# Side-chain replacements in a minibinder against a HicA family toxin

The target is a type II toxin-antitoxin system HicA family toxin from Alphaproteobacteria.

Target sequence: MSKGDKLLQAMMRNPAGDWRISDVEVVCTQYGLSCSPPTGGGSHYRVSHPKLFEILTIPARRPIKPIYIKQLVAYIERIVRPANDP

Starting binder sequence: SLAALLKEFNDYESQLQELQDKEPKDLKKIKSVIEKQQSVLRQMAKIMTPAQKVQMKQQVKFQYDMLKQLAGDDKKALEILKKDYDEKIKIIDN

The predicted pose of the binder on its target:
Amino acid sequence: MSKGDKLLQAMMRNPAGDWRISDVEVVCTQYGLSCSPPTGGGSHYRVSHPKLFEILTIPARRPIKPIYIKQLVAYIERIVRPANDP
Amino acid sequence: SLAALLKEFNDYESQLQELQDKEPKDLKKIKSVIEKQQSVLRQMAKIMTPAQKVQMKQQVKFQYDMLKQLAGDDKKALEILKKDYDEKIKIIDN
């Protein structure tokens, strides 16, 4: 199991952990996500993947609120385990 | 092109996520960005295939769920989001 896989599993088990943008970047690299720093007056990193239309925004400020960690996990699950929804 | 419109739509979505993550919430600005984003979506709906519309509805649902969590217990923000979600689904289905 790779470091990125272990980090994602840890995020799934504890979204309220002391997660940092560097942890997000490692996970993004593992799953082929683009993770770019904010531009202009923004304060959030932009996370995207070619399989999904939407992007995520994740603040770099430590600690990252659990809601962003939960959303990152949900985003990745749609990529690696596409919904079997009709 | 659909790709260019989608990029514009996602730029507004990024703005909405940042706005909803702030306290106190700037409801006037949130509504303004929503209106611009809906205008882009109307243009997208004119050129999307049925398969792309299904994919776009999935994206709108995912984004709505994220924005709801950022809005938290703010009743006015949640009401705005619900109205926006319902309108976006209507735009895509039209």
């Amino acid at each position: 199991m790779s470091k990125g896989d272990k980090l994602l599993q840890a995020m799934m088990r504890n979204p309220a952990g002391d997660w940092r943008i560097s942890d997000v970047e490692v996970v993004c690299t593992q799953y082929g996500l683009s993770c770019s720093p904010p531009t202009g007056g923004g304060s959030h990193y932009r996370v995207s993947h070619p399989k999904l239309f939407e992007i995520l925004t994740i603040p770099a400020r430590r600690p990252i609120k659990p809601i962003y960690i939960k959303q990152l996990v949900a985003y990745i699950e749609r990529i690696v385990r596409p919904a079997n929804d009709p | 092109s659909l790709a260019a419109l989608l990029k514009e739509f996602n730029d507004y979505e990024s703005q909405l996520q940042e706005l909803q993550d702030k306290e106190p919430k700037d409801l006037k600005k949130i509504k303004s960005v929503i209106e611009k984003q809906q205008s882009v979506l109307r243009q997208m709906a004119k050129i999307m295939t049925p398969a792309q519309k299904v994919q776009m509805k999935q994206q709108v649902k995912f984004q709505y769920d994220m924005l709801k969590q950022l809005a938290g217990d703010d009743k006015k923000a949640l009401e705005i989001l619900k109205k926006d979600y319902d309108e976006k689904i209507k735009i895509i289905d039209n």

All complexes described here are computed models, and the binding outcomes drawn from them are predictions, not measurements.

1. Introduced into the starting binder, which serves as the baseline, L to K at position 6 and D to I at position 21 are a predicted setback for binding. Both sit on helix 1, where L6 rests against target F53, while D21 touches target H44, forms a salt bridge with K65 and hydrogen-bonds to Y68. Isoleucine can make neither polar bond, a plausible cost, but the candidate has no reliably modelled position on the target, so its contacts are unknown.

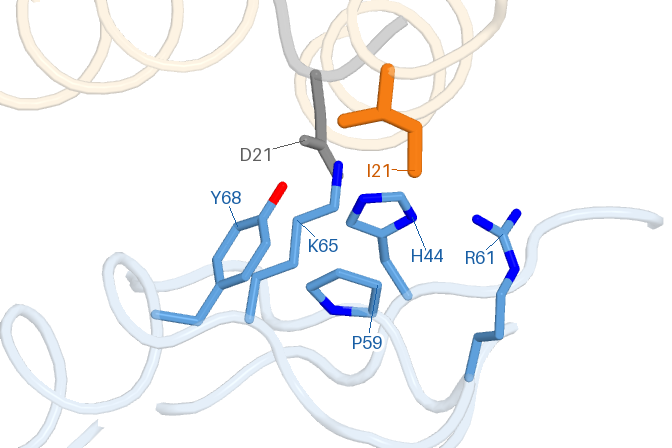
D to I at position 21 near target H44, K65 and Y68, with the old side chain in gray, the new one in orange and target residues in blue. In every panel, a dashed line is a polar contact in that particular model; some don't hold up in repeat predictions, and the text doesn't count them.

2. The predicted affinity for M to F at position 56 is unaltered. On helix 3, methionine and phenylalanine both lie against target F53. The ring finds no additional partner and seems to do the same nonpolar job, so the baseline keeps M56.

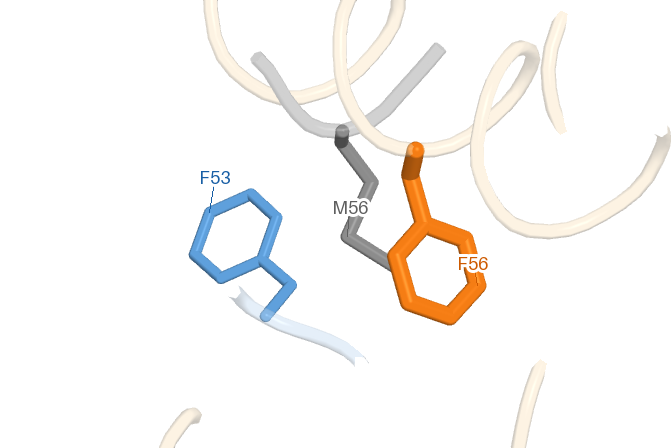
M to F at position 56, beside target F53.

3. According to the prediction, Q to E at position 17 with L to E at position 70 makes the binder no better or worse at holding the target. E17 forms a salt bridge with target R46, and E70 trades leucine's contact with target Y68 for bonds to H44 and R61. However, the binder shifts, breaking the hydrogen bond from its N10 to the target F53 backbone and the salt bridge from its D21 to target K65. Gains and losses appear to cancel, and neither replacement is kept.

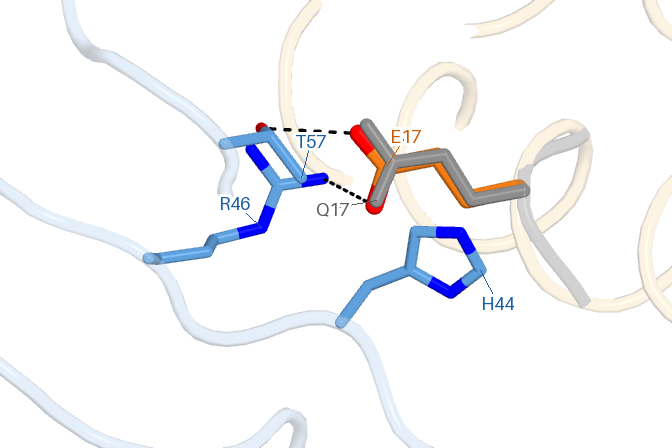
Q to E at position 17 near target H44, R46 and T57, with the old binder superimposed on the new pose.

4. In this binder, D to V at position 21 and L to I at position 70 are expected to set binding back. The model cannot place the candidate with confidence. Isoleucine preserves the nonpolar character of L70, which meets target Y68, whereas valine removes the carboxylate that engages target K65 and Y68. Position 21 is the likelier cause, though the pair does not isolate it.

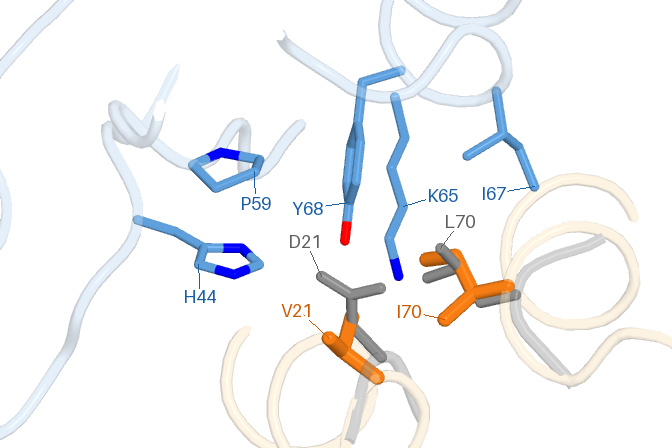
D to V at position 21 and L to I at position 70 near target H44, K65, I67 and Y68, with the candidate overlaid on the earlier pose.

5. Computed affinity for D to S at position 21 with F to Y at position 62 is compromised. In the baseline, F62 on helix 3 lies across target E54, L56 and A74; the candidate yields no dependable complex to compare. Serine is polar but lacks aspartate's charge and reach, which may matter, although the added tyrosine hydroxyl could also contribute.

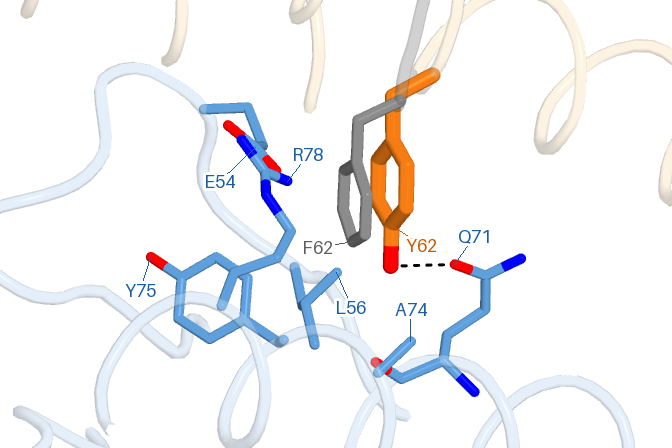
F to Y at position 62, among target E54, L56, A74 and Y75.

6. By the prediction, L to E at position 6 leaves the binder's hold about the same. Leucine's contact with target F53 disappears, and glutamate finds no lasting partner. Binder K7 and E18 gain hydrogen bonds to target T39 and S43, while binder N10, Q17 and D21 lose hydrogen bonds. The L6 contact looks dispensable, perhaps through compensation, and the baseline stands.

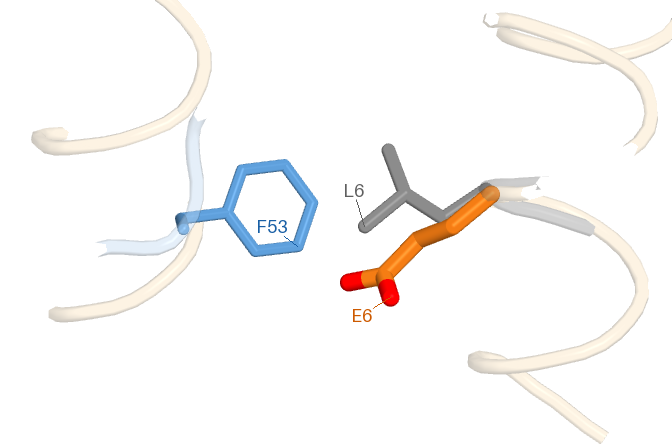
L to E at position 6 near target F53, with the old binder superimposed on the new pose.

7. Introduced alone, E to Y at position 18 is a predicted setback. E18, on helix 1, sits against target H44, but with tyrosine no trustworthy binding arrangement emerges. The large, rigid ring may fit poorly there, though there are no contacts to confirm it.

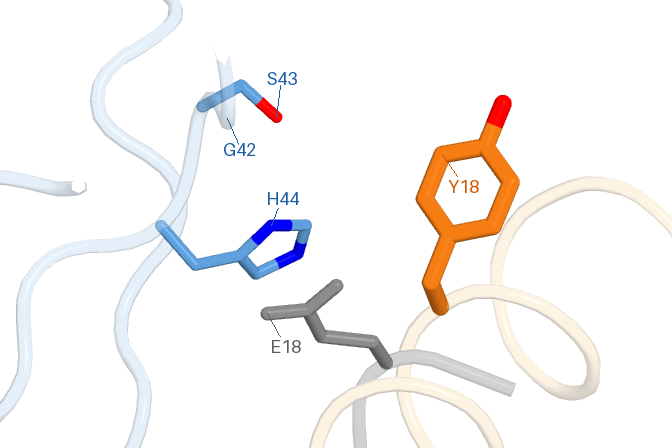
E to Y at position 18, beside target G42, S43 and H44.

8. Predicted affinity for E to I at position 18 with M to F at position 66 is greatly improved, and this candidate becomes the baseline. I18 keeps the contact with target H44, using a compact side chain with no charge to bury. F66, on helix 3, retains methionine's contacts with target Y68 and Q71 and also reaches I67. Elsewhere, binder S14 gains a hydrogen bond to target T57 as binder Q17 loses its bond to that side chain, and binder L70 leaves target Y68. Better nonpolar fit is a reasonable explanation, but this comparison cannot divide the credit.

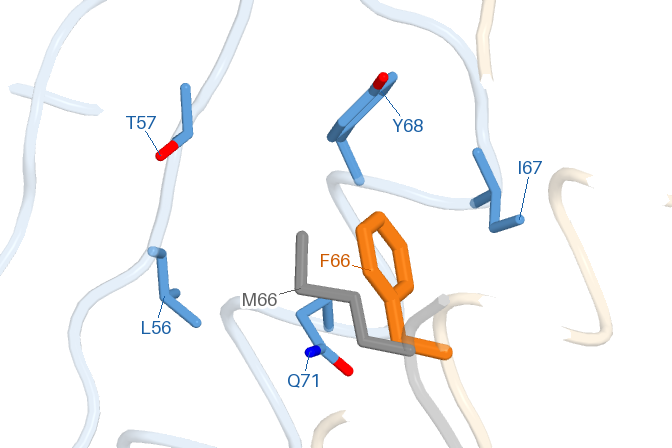
M to F at position 66, with target I67, Y68 and Q71.

9. According to the prediction, Q to E at position 52 with Q to K at position 58 neither tightens nor loosens the binder's hold. On helix 3, E52 meets target F53 as glutamine does, and K58 only grazes target R78 and A83. Neither charge forms a salt bridge with the target, which may explain the indifference. Neither is carried forward.

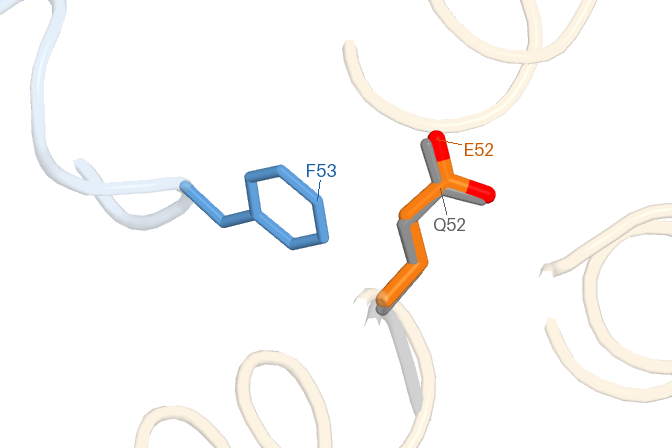
Q to E at position 52, beside target F53.

10. Placed in the baseline, Q to Y at position 17 and Q to L at position 55 are a setback for modelled binding. The glutamines hydrogen-bond to the target backbone, Q17 at T57 and Q55 at K51. Y17 instead leans on target T57 and bonds to Q71, while L55 keeps only the contact with target F53. The lost backbone bonds or the bulk of tyrosine could be responsible; this pair cannot distinguish them.

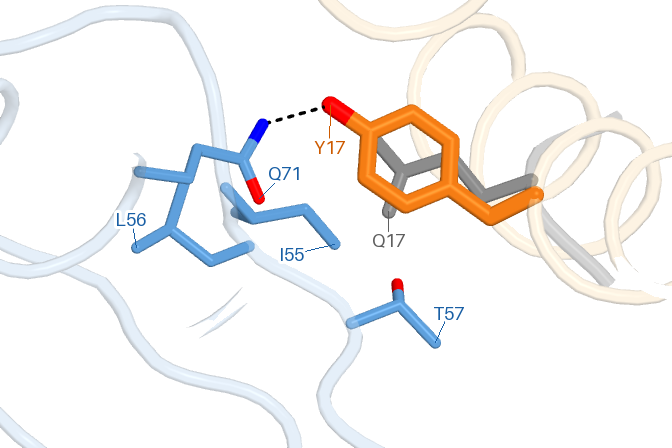
Q to Y at position 17, with target I55, L56, T57 and Q71.

11. Expected affinity for Q to V at position 17 with F to A at position 66 is unaltered. V17 exchanges the hydrogen bond to the target backbone for packing against target T57 and Y68. A66 still touches target Q71 but no longer reaches I67 or Y68. A gain at one position may mask a loss at the other, and the baseline is retained.

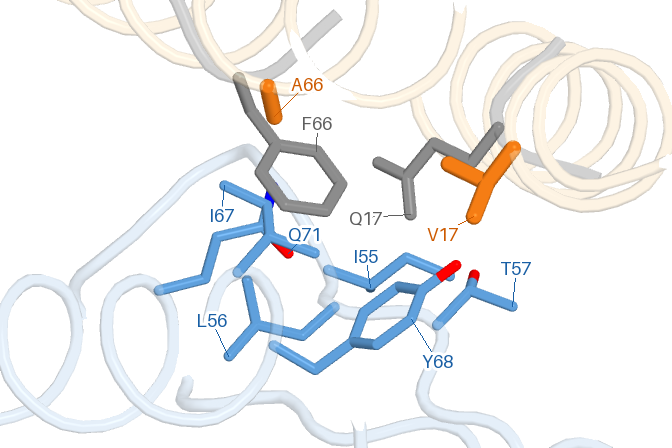
Q to V at position 17 and F to A at position 66, near target T57, I67, Y68 and Q71.

12. In the prediction, Q to M at position 55 makes the binder no better or worse at holding the target. Methionine stays against target F53 but gives up the hydrogen bond to the K51 backbone. That bond seems to contribute little, which points toward Y17 as the difficulty in candidate 10. The baseline keeps Q55.

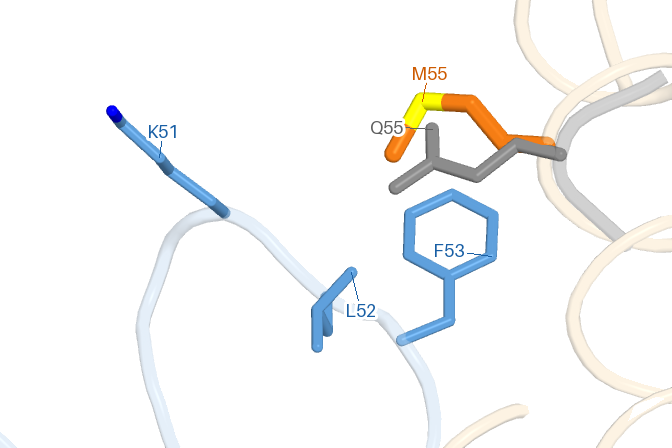
Q to M at position 55, beside target K51, L52 and F53.

13. Introduced into this binder, L to R at position 70 is a computed setback. Leucine rests on target I67; arginine keeps that contact, adds Y68 and hydrogen-bonds to T57 and Q71. Binder Q17 and D21 also gain hydrogen bonds, but binder S14 parts from target T57, and D21 loses its salt bridge with target K65. The new bonds may not repay those losses and the cost of drawing a charged group out of water.

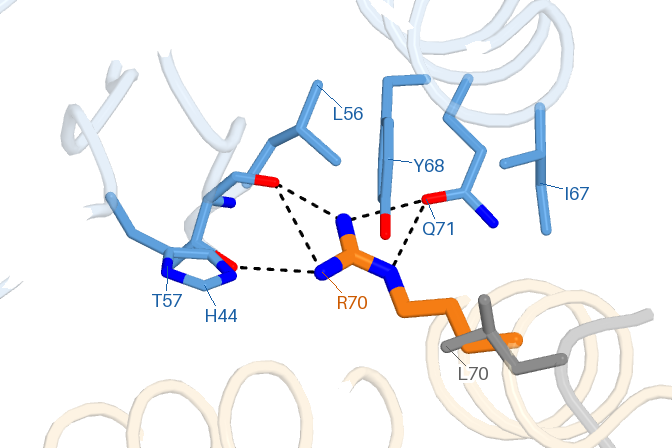
L to R at position 70, among target T57, I67, Y68 and Q71.

14. Predicted affinity for Q to V at position 17 alone is improved, and the replacement joins the baseline. Glutamine's hydrogen bond to the target T57 backbone gives way to packing against T57 and Y68, so a small branched hydrocarbon apparently suits this spot. Candidate 11 differs only in carrying A66 and shows no such gain, which implies that the F66 ring also contributes.

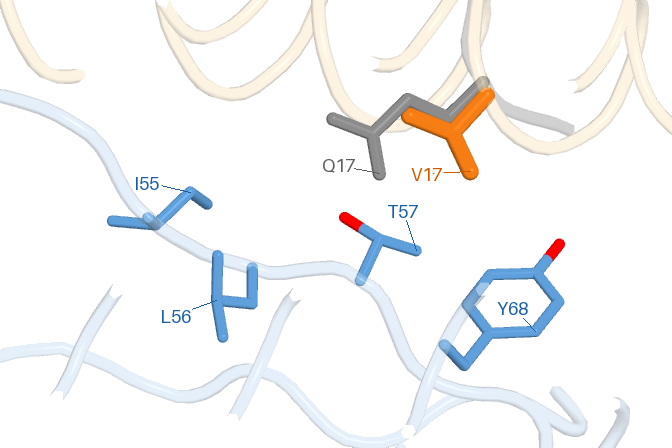
Q to V at position 17, with target T57 and Y68.

15. According to the prediction, M to V at position 56 with Q to A at position 59 makes the binder better at holding the target, and both are carried forward. On helix 3, V56 maintains the contact with target F53, while A59 keeps target E54 and lets go of F53. Binder Q55 loses its bond to target K51, and binder Q69 its contact with target I67. The contacts do not explain the gain. Shorter side chains have less freedom to lose on binding, and alanine favors a helix, but neither replacement is tested alone.

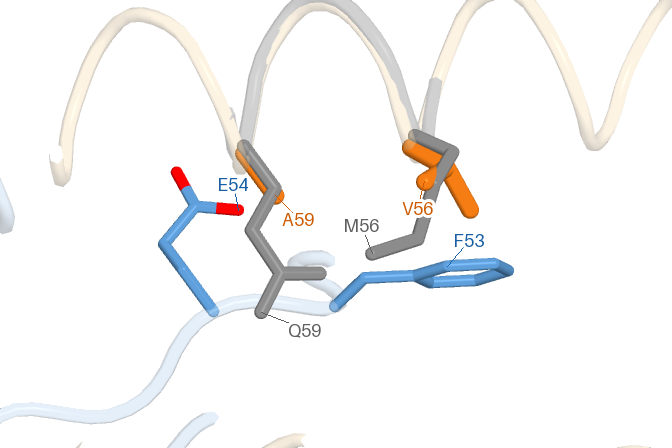
Q to A at position 59 and M to V at position 56, beside target F53 and E54.

16. Made in the new baseline, F to V at position 62 is a neutral change for predicted binding. The ring spreads over target E54, L56, Q71, A74, Y75 and R78, whereas valine merely brushes E54 and R78. Binder S14 also loses its hydrogen bond to target R46. The contacts leave this tolerance unexplained, a reminder that a broad footprint need not be an essential one. F62 stays.

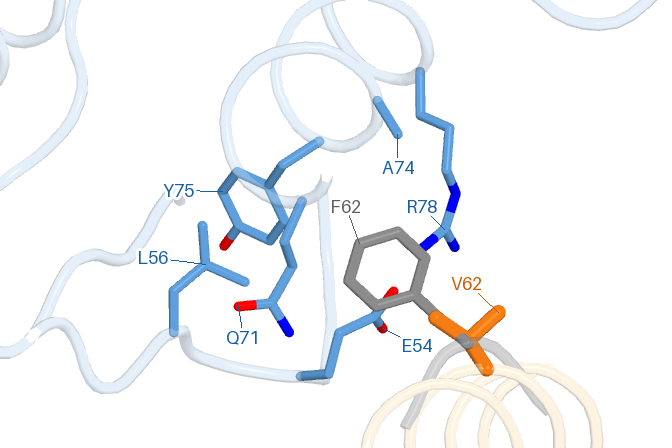
F to V at position 62, among target E54, L56, Y75 and R78.

17. Modelled affinity for S to H at position 14 with Q to F at position 58 is unaltered. On helix 1, serine hydrogen-bonds to target R46 and T57. Histidine keeps the T57 bond and lies against target H44 and R46, apparently an even exchange. F58, like glutamine, scarcely reaches target R78. Neither replacement is adopted.

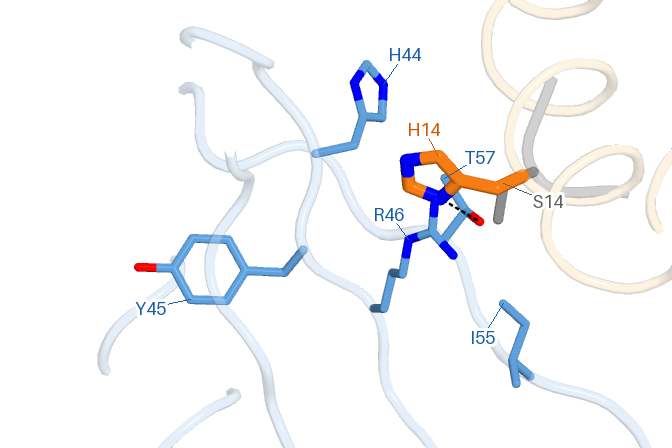
S to H at position 14, with target H44, R46 and T57.

18. By the prediction, F to R at position 62 leaves the binder holding the target about as well as before. Arginine gives up most of the ring's packing and forms a salt bridge with target E54, but it also approaches the like charge of target R78. Elsewhere, binder F9 gains contact with target F53 as binder Q55 loses it, and binder S14 loses its bond to target R46. These effects plausibly balance, and the baseline is unchanged.

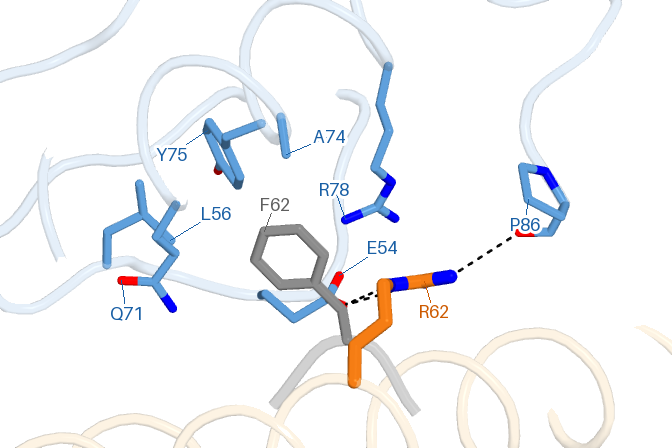
F to R at position 62, among target E54, L56, Y75 and R78.

The best design overall is candidate 15, which has a confidently modelled interface and is predicted to bind far better than the start. It carries Q to V at position 17, E to I at position 18, M to V at position 56, Q to A at position 59 and M to F at position 66.

Final binder sequence: SLAALLKEFNDYESQLVILQDKEPKDLKKIKSVIEKQQSVLRQMAKIMTPAQKVQVKQAVKFQYDFLKQLAGDDKKALEILKKDYDEKIKIIDN

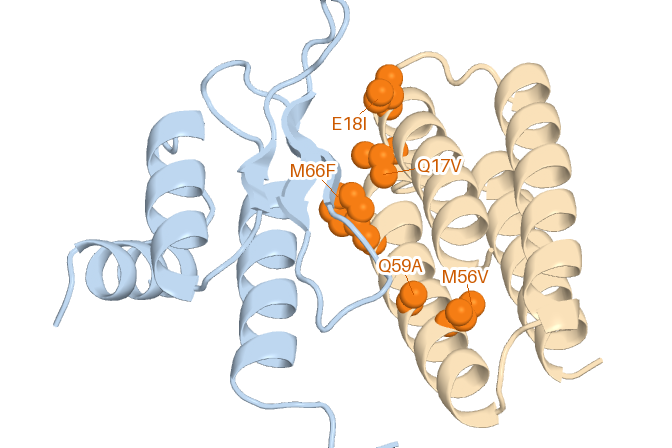
The whole final complex, with the target in pale blue, the binder in pale orange and the side chains that differ from the start as orange spheres.

Against this target, the predictions favor a binder that presents closely fitting nonpolar side chains from helices 1 and 3. The clearest preferences are a small branched residue at position 17, against target T57 and Y68, and an aromatic ring at position 66, across target I67, Y68 and Q71. Isoleucine at 18, beside target H44, and small residues at 56 and 59, beside target F53 and E54, are favored too, though only on the evidence of paired replacements.

Polar contacts from helix 1 accompany this packing: N10 bonds to the target F53 backbone, D11 pairs with target R46, S14 bonds to target R46 and T57, and D21 engages target K65 and Y68. Aspartate at 21 appears worth keeping, since every candidate lacking it fares worse, albeit always with a second replacement. Binder positions 52, 55 and 58 are more permissive, as is 62 toward valine or arginine. The predictions disfavor tyrosine at 18, arginine at 70 and probably tyrosine at 17, and they show no net reward for added salt bridges or hydrogen bonds that come at the expense of the pairing between binder D21 and target K65.